The target is a CRM domain-containing protein from a Cycloclasticus sp. symbiont of Bathymodiolus heckerae, and the sequence used may be just one domain of it. The binder is an antibody Fv.

Target sequence: MPLLQKQLKNLRKLAHHQKVIVIVGQHGLTDSVMFEIDNALEIHELLKVRISAGDKTDRNQVIDNIAQQTQSEIVQRIGHIAVFYRQGENNKFST

Starting antibody: VH: QVQLVQSGAEVKKPGSSVKVSCKASGGTFSKDIIIWVRQAPGQGLEWMGRIGVLYGTTNYAQKFQGRVTITADKSTTTAYMELSSLRSEDTAVYYCARLVNPYNQKRSEDWGQGTLVTVSS VL: DIQMTQSPSTLSASVGDRVTITCRASQSIYKRLAWYQQKPGKAPKLLIYKASRLQSGVPSRFSGSGSGTEFTLTISSLQPDDFATYYCQQLYSMTLTFGQGTKLEIK

The predicted pose of the binder on its target:
């Protein structure tokens, strides 16, 4: 279910103070990285990821693939940073 | 609905190898993780290893490292498990299973019917 | 590998009883745990995933709870169809290990 604009605005504000938790390195998406991202989304619900390699087109494809495979929402993408949201059992952000 | 159909029972001699197939039908194979699990007579479930079909990477249980090889063929939607240097202790039913939504709501929802491998002198 | 330890190994109970089976992980797996039922000669059947979510088609007398390192499967009122062996599995790491099993027998 897509997020409302008000929900996205609030999550972007909260994301500003989040640390990068996961880095997608030169090898791109792997099963290992995908397991790490999924587990981090479940724990933190709002997740900042750095995508280190590729041009803008490559990075956007990686970001889209992450969202699709984890069933998460893309909150923000700026440069080499993407922020994802997936509501977990704890509903930490009450969206 | 997704079905996993495994190859038939086999009788093997110690020191030989066995290769069990697991054909998926009725669903998406290319984004799945396929796991292999065995069960010796009267014993519990023992995870052997997995393959992520999309990224092609494998992980094996430490116990089987060096003896097991798991592969997948996207064109035939078939996964394979090969166990080498067979011993009598390898007599078991071997199952494949599909890990559904592997990066969201992980669970082993679909199971093959099992393949009995008997290792006898 | 993350070790999964179930208790008890064998449990005797009667139709209508409430039973609880426990599973402990050697490290936190958060809620990345599934429960399976297996009958002789059959492949395992998924009951519960993510520690507490009931799989479609599974009767509501089955429930799961827990997080971190300790988990329970509860059957609120045993039916004849429930006598089987039950397994937990962690799905937090890529080394997707099982508990050793709990055999539920008729008393």
């Amino acid at each position: 279910m897509p997020l409302l604009q008000k929900q996205l605005k609030n999550l972007r504000k909260l994301a500003h103070h989040q640390k990068v938790i996961v880095i997608v390195g030169q090898h791109g998406l792997t099963d290992s990285v995908m397991f790490e991202i999924d587990n981090a989304l479940e724990i933190h619900e709002l997740l900042k990821v750095r995508i280190s390699a590729g041009d803008k087109t490559d990075r956007n494809q990686v970001i889209d693939n992450i969202a699709q495979q984890t069933q998460s929402e893309i909150v923000q993408r700026i440069g080499h940073i993407a922020v994802f949201y997936r509501q977990g059992e704890n509903n930490k952000f009450s969206t | 609905q997704v079905q996993l159909v495994q190859s038939g029972a086999e009788v093997k001699k110690p020191g030989s190898s066995v290769k069990v197939s697991c054909k998926a039908s009725g669903g998406t194979f290319s984004k799945d993780i396929i796991i292999w699990v065995r069960q010796a007579p009267g014993q519990g479930l023992e995870w052997m290893g997995r393959i992520g079909v999309l990224y092609g990477t494998t992980n094996y249980a430490q116990k089987f490292q060096g003896r097991v090889t798991i592969t997948a063929d996207k064109s035939t939607t078939t996964a394979y498990m090969e166990l080498s240097s067979l011993r009598s202790e390898d007599t078991a039913v071997y199952y494949c299973a599909r890990l559904v939504n592997p990066y969201n709501q992980k669970r082993s929802e679909d199971w093959g019917q099992g393949t009995l491998v008997t290792v006898s002198s | 590998d993350i070790q999964m330890t179930q208790s008890p190994s064998t449990l005797s109970a009667s139709v209508g009883d409430r039973v609880t089976i426990t599973c402990r992980a050697s490290q936190s797996i958060y809620k990345r745990l599934a429960w399976y039922q297996q009958k002789p000669g059959k492949a395992p059947k998924l009951l519960i995933y993510k520690a507490s979510r009931l799989q479609s088609g599974v009767p509501s007398r089955f429930s799961g709870s827990g997080s971190g390192t300790e988990f329970t499967l509860t059957i609120s009122s045993l039916q004849p169809d429930d006598f089987a062996t039950y397994y937990c599995q962690q799905l937090y790491s890529m080394t997707l290990t099982f508990g050793q099993g709990t055999k539920l027998e008729i008393k």

The site is a largely helical face carrying acidic D31, D38 and E42, hydrophobic M34, F35 and I43, and polar S32, N39, Q69 and T70. Loop residues L29, T30, Q71, R86 and E89 complete it. Antibody residues are marked heavy or light and numbered sequentially along each chain; unmarked residues are the target's.

All structures and outcomes here are computed predictions, not measurements. Each round alters the template, meaning the best design so far, and is compared with it.

What happens when heavy G52N and heavy L54M enter CDR-H2 of the starting antibody?

Result: Predicted affinity is higher, and both changes join the template. The glycine only grazes D31, whereas asparagine rests against it and donates a hydrogen bond to its carboxylate. Heavy position 54 stays marginal to Q69 with either side chain. The new bond is a plausible cause, though neither change is tested alone.

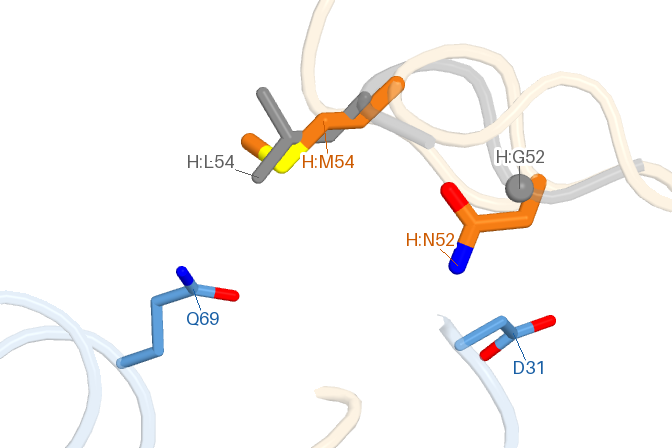
Heavy G52N and L54M near D31 and Q69, with old side chains gray, new ones orange and target residues blue. Dashes in these pictures mark polar contacts in a single prediction; the text goes by what most predictions agree on, which may be fewer bonds.

How does the design respond to light Y30R with light M94N?

Result: Predicted affinity is much lower. Arginine still reaches I43, but the shorter, polar asparagine keeps only F35 from the methionine's contacts with D31, S32 and F35. Light Y92 also loses its hold on N39. Polar replacements probably suit these partly hydrophobic spots poorly.

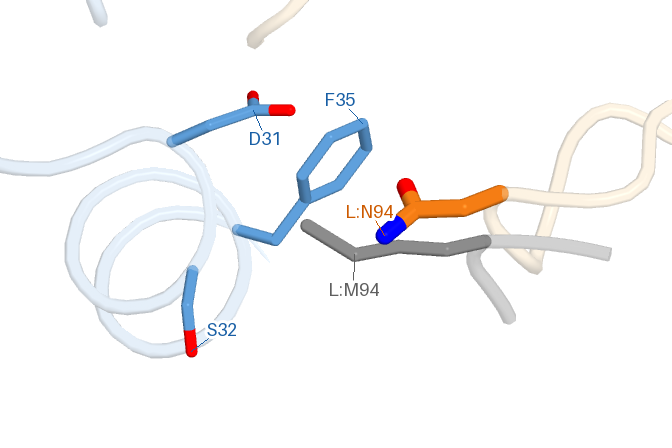
Light M94N with target D31, S32 and F35.

What does heavy Y55R do on its own?

Result: The predicted affinity is far lower, and the complex cannot be modelled with confidence. The tyrosine lies across L29, T30, D31 and M34 and hydrogen-bonds to Q69. Losing that cover may matter in this template, but there is no reliable picture of what arginine does instead.

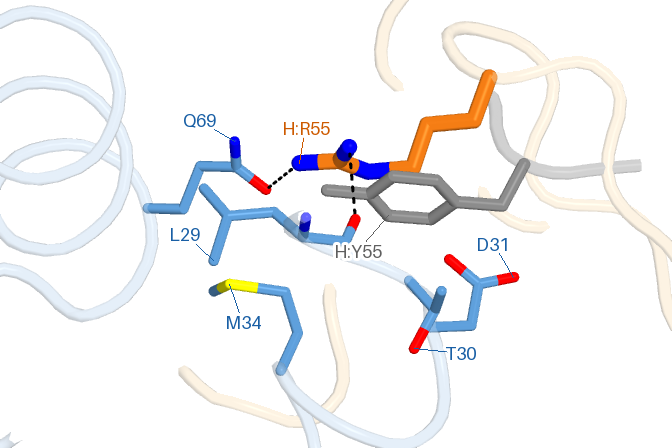
Heavy Y55R with target L29, T30, D31, M34 and Q69.

What follows from combining heavy R50L, Y55D and P102Y with light L91F?

Result: Much lower affinity is predicted, with no dependable binding geometry. Leucine cannot keep heavy R50's salt bridge to D31, and aspartate would bring negative charge near that same acid. The other changes add bulky rings where the template just brushes D38 and F35. Any of these could be responsible.

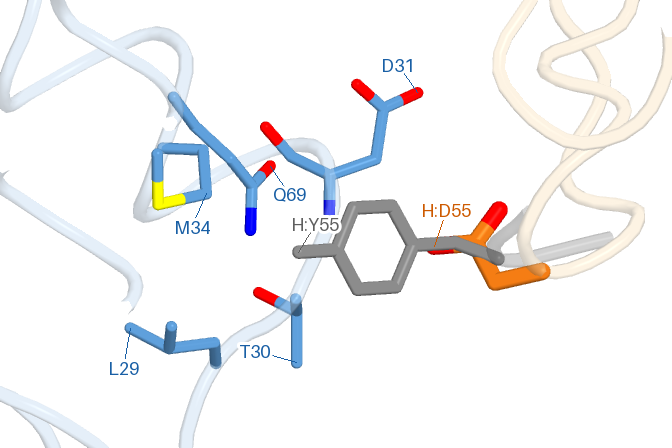
Heavy Y55D, laid onto the earlier design's pose, with target L29, T30, D31, M34 and Q69.

How does heavy Y103E fare alongside light L91F?

Result: Predicted affinity is far lower, and the antibody's placement is uncertain. In the template, this CDR-H3 tyrosine meets M34, F35, D38, Q69 and T70, hydrogen-bonds to D31 and bonds to R86 through its backbone. Glutamate would put a charge on a hydrophobic patch flanked by acids, a likely mismatch, although light L91F may contribute.

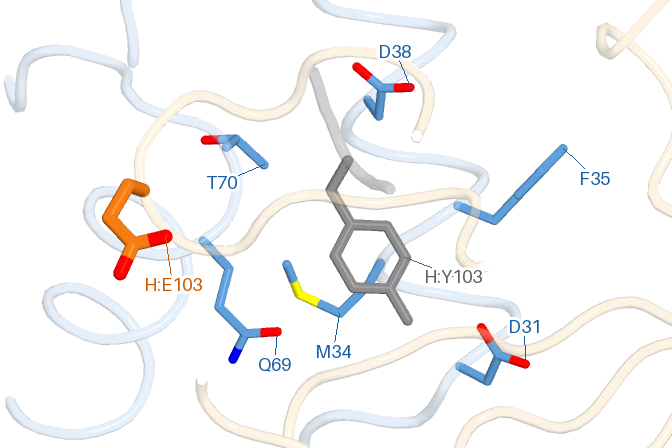
Heavy Y103E, laid onto the earlier design's pose, with target D31, M34, F35, D38, Q69 and T70.

What is the effect of removing a hydroxyl with heavy Y55F?

Result: Predicted affinity is about the same, so the template keeps tyrosine. Phenylalanine preserves the contacts with L29, T30, D31 and M34 while giving up the hydrogen bond to Q69. That bond appears to add little.

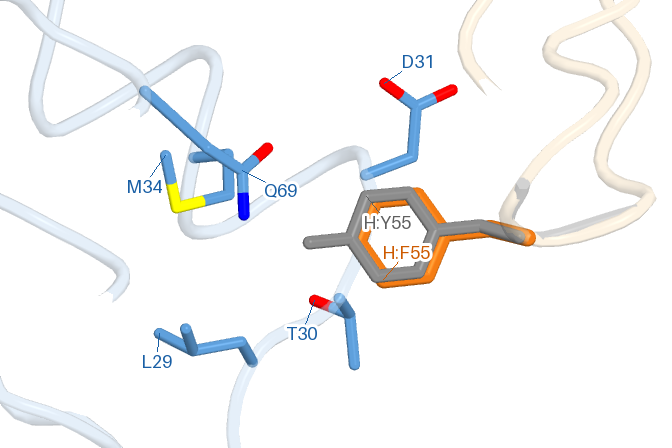
Heavy Y55F with target L29, T30, D31, M34 and Q69.

What comes of two smaller residues, heavy T57S and heavy N104G?

Result: The pair has higher predicted affinity and is carried forward. Serine retains threonine's hydrogen bond to D31. Glycine gives up asparagine's bond to Q71 and contact with R86, but neighbouring heavy Q105 now bonds to Q71 through its backbone, touches R86 and bonds to the backbone of Q87. Glycine may let CDR-H3 settle differently, though its share is not isolated.

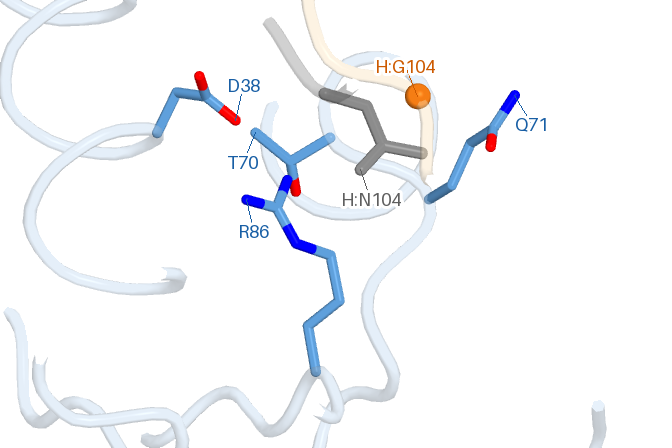
Heavy N104G with target D38, T70, Q71 and R86.

Where does heavy Q105P leave the design?

Result: Predicted affinity is higher, and proline enters the template. It sits against Q71 and R86, without glutamine's hydrogen bonds to Q71 and Q87. Light K50 gains a salt bridge to E89, while heavy N52 and S57 lose their bonds to D31. The contacts alone do not explain the gain; proline may steady the loop in a useful shape.

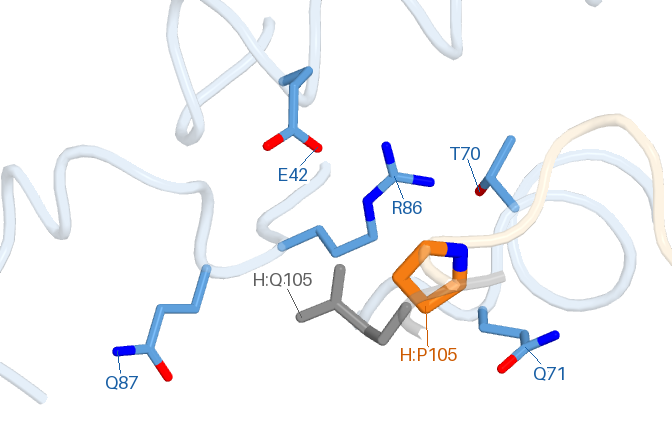
Heavy Q105P with target E42, T70, Q71, R86 and Q87.

What if heavy R50L, Y55V, Y103F and G104V are made together?

Result: Affinity is predicted to be much lower, and no trustworthy complex emerges. The changes remove the salt bridge to D31, shrink the side chain over L29 and M34, delete a hydroxyl bonded to D31, and add bulk near T70 and Q71. Both rounds containing heavy R50L fare badly, which hints that its charge matters without proving it.

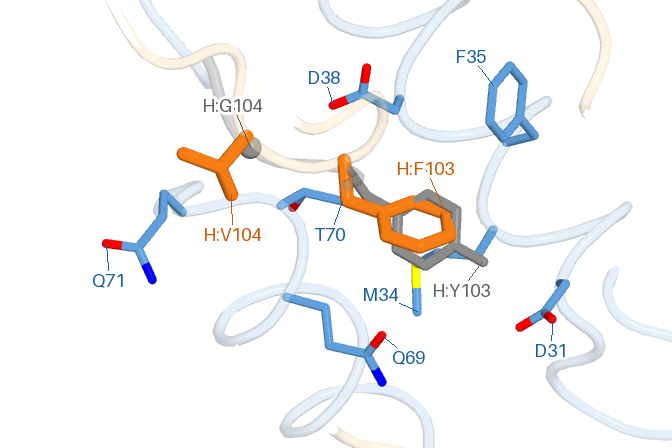
Heavy Y103F and G104V with target D31, M34, F35, D38, Q69, T70 and Q71.

How do heavy Y103L and light R32G affect the prediction?

Result: Predicted affinity is far lower, with the binding arrangement unresolved. Leucine is hydrophobic but lacks the flat ring that covers M34 and F35. Glycine removes the arginine that pairs with D38, hydrogen-bonds to N39 and touches E42. Either loss could account for the drop.

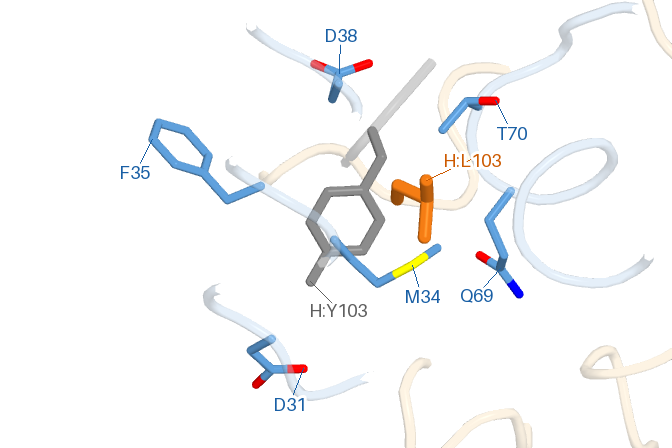
Heavy Y103L with target D31, M34, F35, D38, Q69 and T70.

What is the net effect of heavy M54L, P105R and S108L with light L96S?

Result: Predicted affinity is essentially unchanged, and the template stands. Arginine keeps proline's contacts with Q71 and R86 and adds a backbone hydrogen bond to Q71. Heavy position 54 remains marginal, heavy position 108 makes no steady contact, and serine drops leucine's contact with F35. Heavy N52 and S57 regain their bonds to D31 as light K50 loses its bridge to E89, so gains and losses may cancel.

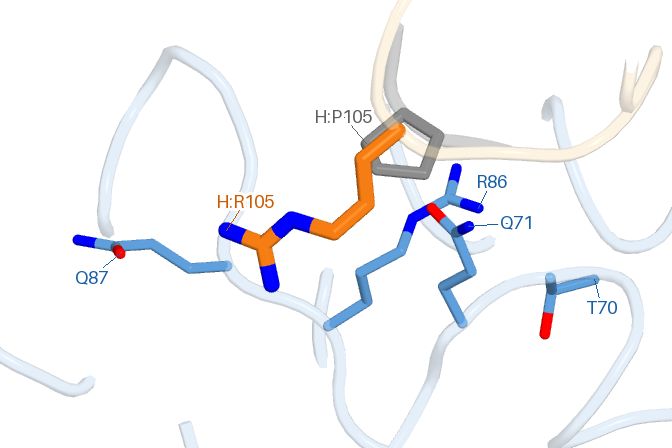
Heavy P105R with target T70, Q71, R86 and Q87.

What happens with heavy G104N plus light K31R, L91D and M94L?

Result: This combination has lower predicted affinity. The restored asparagine only skims Q69 and Q71. Arginine keeps lysine's contact with E89 but not its bond to N90, leucine lacks methionine's reach to D31, and aspartate places a charge near F35. Light K50 also leaves E89 and lies close to the like-charged R86. No single cause can be picked out.

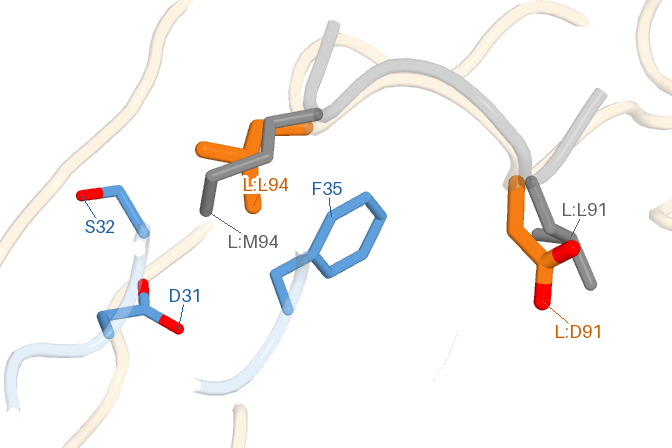
Light M94L and L91D with target D31, S32 and F35.

How does heavy Y55R behave in the present template when paired with heavy S57G?

Result: Predicted affinity stays about level, and neither change is kept. Arginine lies along L29 and T30 and bonds to the backbone of H27, giving up tyrosine's contacts with M34 and Q69. Glycine loses only a faint contact with D31. Arginine's earlier penalty therefore depends on context, perhaps on the neighbouring glycine or the altered CDR-H3.

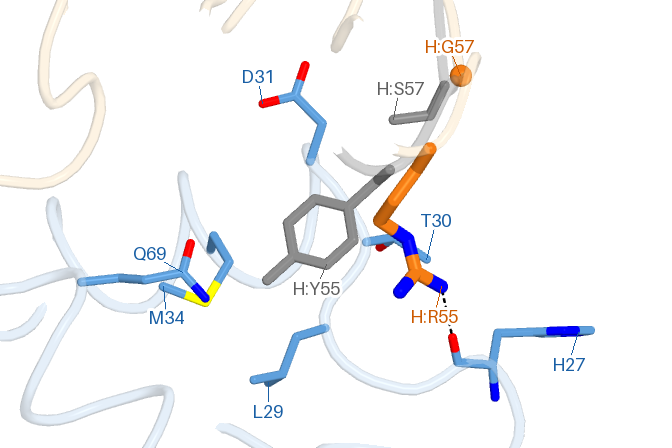
Heavy Y55R and S57G with target H27, L29, T30, D31, M34 and Q69.

What do heavy I33A, I34F and P105Y do together with light K31R?

Result: Predicted affinity is lower. Tyrosine touches Q71 but misses the R86 contact that proline makes. Light position 31 again loses its bond to N90, and light K50 parts from E89. Alanine gives up a faint contact with D31, while heavy position 34 has no steady contact either way. The losses around R86 and E89 may outweigh the bonds that heavy N52 and S57 regain with D31.

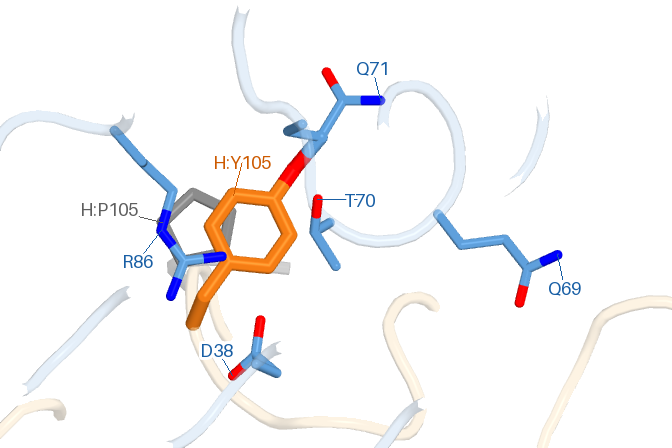
Heavy P105Y with target D38, Q69, T70, Q71 and R86.

What does heavy Y103F do alone?

Result: There is no appreciable difference in predicted affinity, and tyrosine stays for now. Phenylalanine keeps the contacts with M34, F35 and D38 and the backbone bond to R86. It loses the Q69 contact and the hydroxyl's bond to D31, while heavy N52 and S57 bond to that acid again. The ring seems to matter more than the hydroxyl.

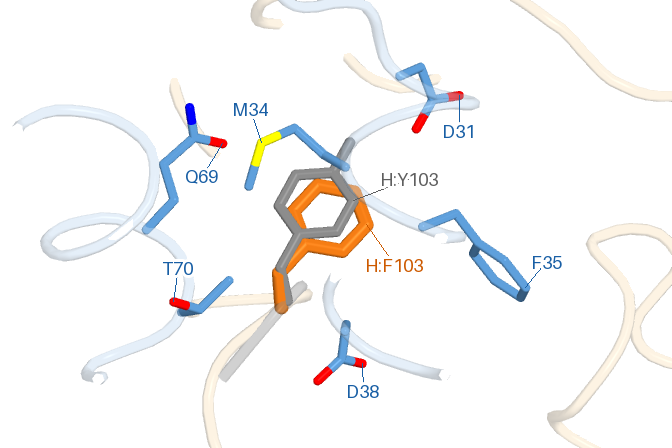
Heavy Y103F with target D31, M34, F35, D38, Q69 and T70.

And if heavy Y103F comes with heavy I34F, light K31N and light L96S?

Result: Higher affinity is predicted, and all four changes enter the template. Light N31 trades lysine's contacts with E89 and N90 for a hydrogen bond to E42 on the helix. Heavy F103 behaves as before, and heavy N52 and S57 bond to D31. Neither heavy F34 nor light S96 steadily touches the target, so leucine's F35 contact goes, as does light K50's bridge to E89. The E42 bond is an appealing explanation, but it is not tested separately.

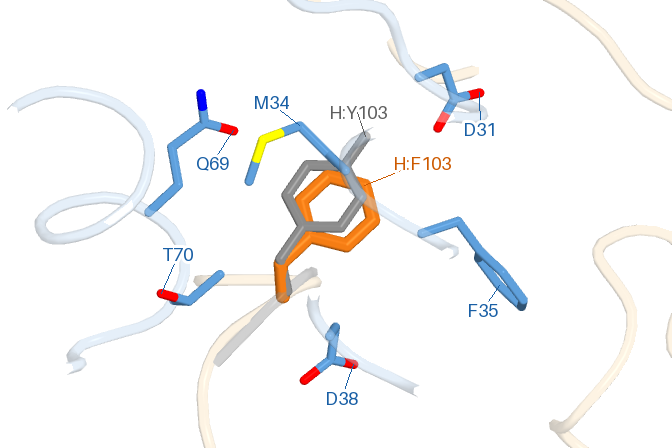
Heavy Y103F in this combination, with target D31, M34, F35, D38, Q69 and T70.

How does the design take heavy Y55M with light L91V?

Result: Predicted affinity remains similar, and the template is retained. Methionine only brushes L29 and D31, losing most of tyrosine's contacts, while valine stays as marginal to F35 and N39 as leucine. The contacts do not explain this tolerance, though the rest of the interface may now depend less on heavy position 55.

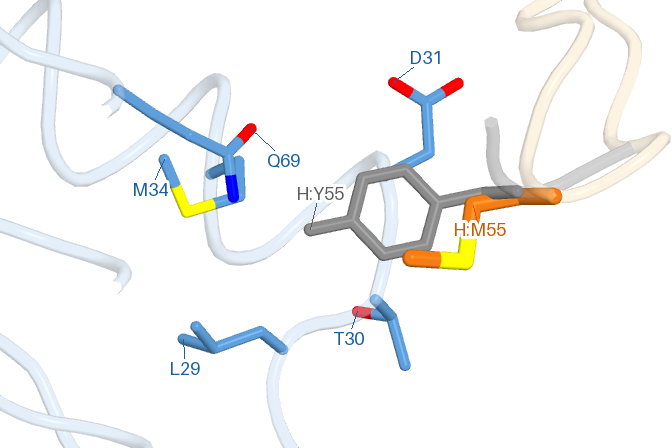
Heavy Y55M with target L29, T30, D31, M34 and Q69.

What is the outcome of light Y30W with light R32A?

Result: Predicted affinity is lower, and the changes are dropped. Tryptophan meets I43 as tyrosine does, but alanine loses arginine's salt bridge to D38, bond to N39 and contact with E42. Light K50 and R53 also loosen from E89, and light Y92 from N39. Losing the arginine is the likelier cause, although tryptophan's bulk may contribute.

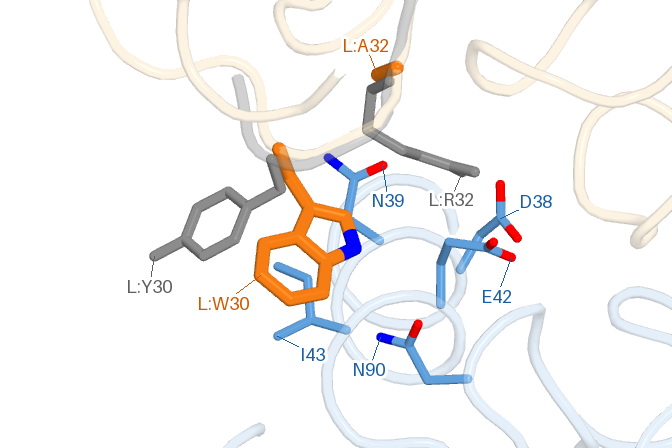
Light R32A and Y30W with target D38, N39, E42, I43 and N90.

The best design overall is the template from round 16, with a confidently modelled interface and much higher predicted affinity than the start. It carries heavy I34F, G52N, L54M, T57S, Y103F, N104G and Q105P, and light K31N and L96S.

Final antibody: VH: QVQLVQSGAEVKKPGSSVKVSCKASGGTFSKDIFIWVRQAPGQGLEWMGRINVMYGSTNYAQKFQGRVTITADKSTTTAYMELSSLRSEDTAVYYCARLVNPFGPKRSEDWGQGTLVTVSS VL: DIQMTQSPSTLSASVGDRVTITCRASQSIYNRLAWYQQKPGKAPKLLIYKASRLQSGVPSRFSGSGSGTEFTLTISSLQPDDFATYYCQQLYSMTSTFGQGTKLEIK

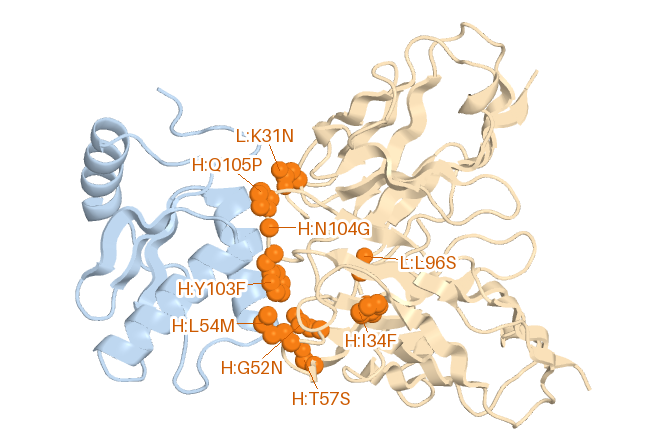
The final complex, with the target pale blue, the binder pale orange and side chains that differ from the start as orange spheres.

The predictions favor a binder that covers the target's hydrophobic patch and meets the surrounding acids with positive charges and hydrogen-bond donors. D31 is served by heavy R50, N52 and S57; D38 and N39 by light R32; E42 by light N31 and K50; and E89 by light R53. Over M34 and F35 they favor an aromatic ring at heavy position 103, with or without a hydroxyl, supported by light M94 at F35, light Y92 at N39 and light Y30 at I43. Beside Q71 and R86, glycine followed by proline at heavy positions 104 and 105 does well. Heavy position 55 is safest as an aromatic over L29 and M34, though later templates tolerate alternatives.

The predictions disfavor designs that remove heavy R50 or light R32, lose the ring at heavy position 103, replace light M94, or add acidic side chains near D31 and F35. These warnings come from combined changes, so the blame on any one position remains an inference.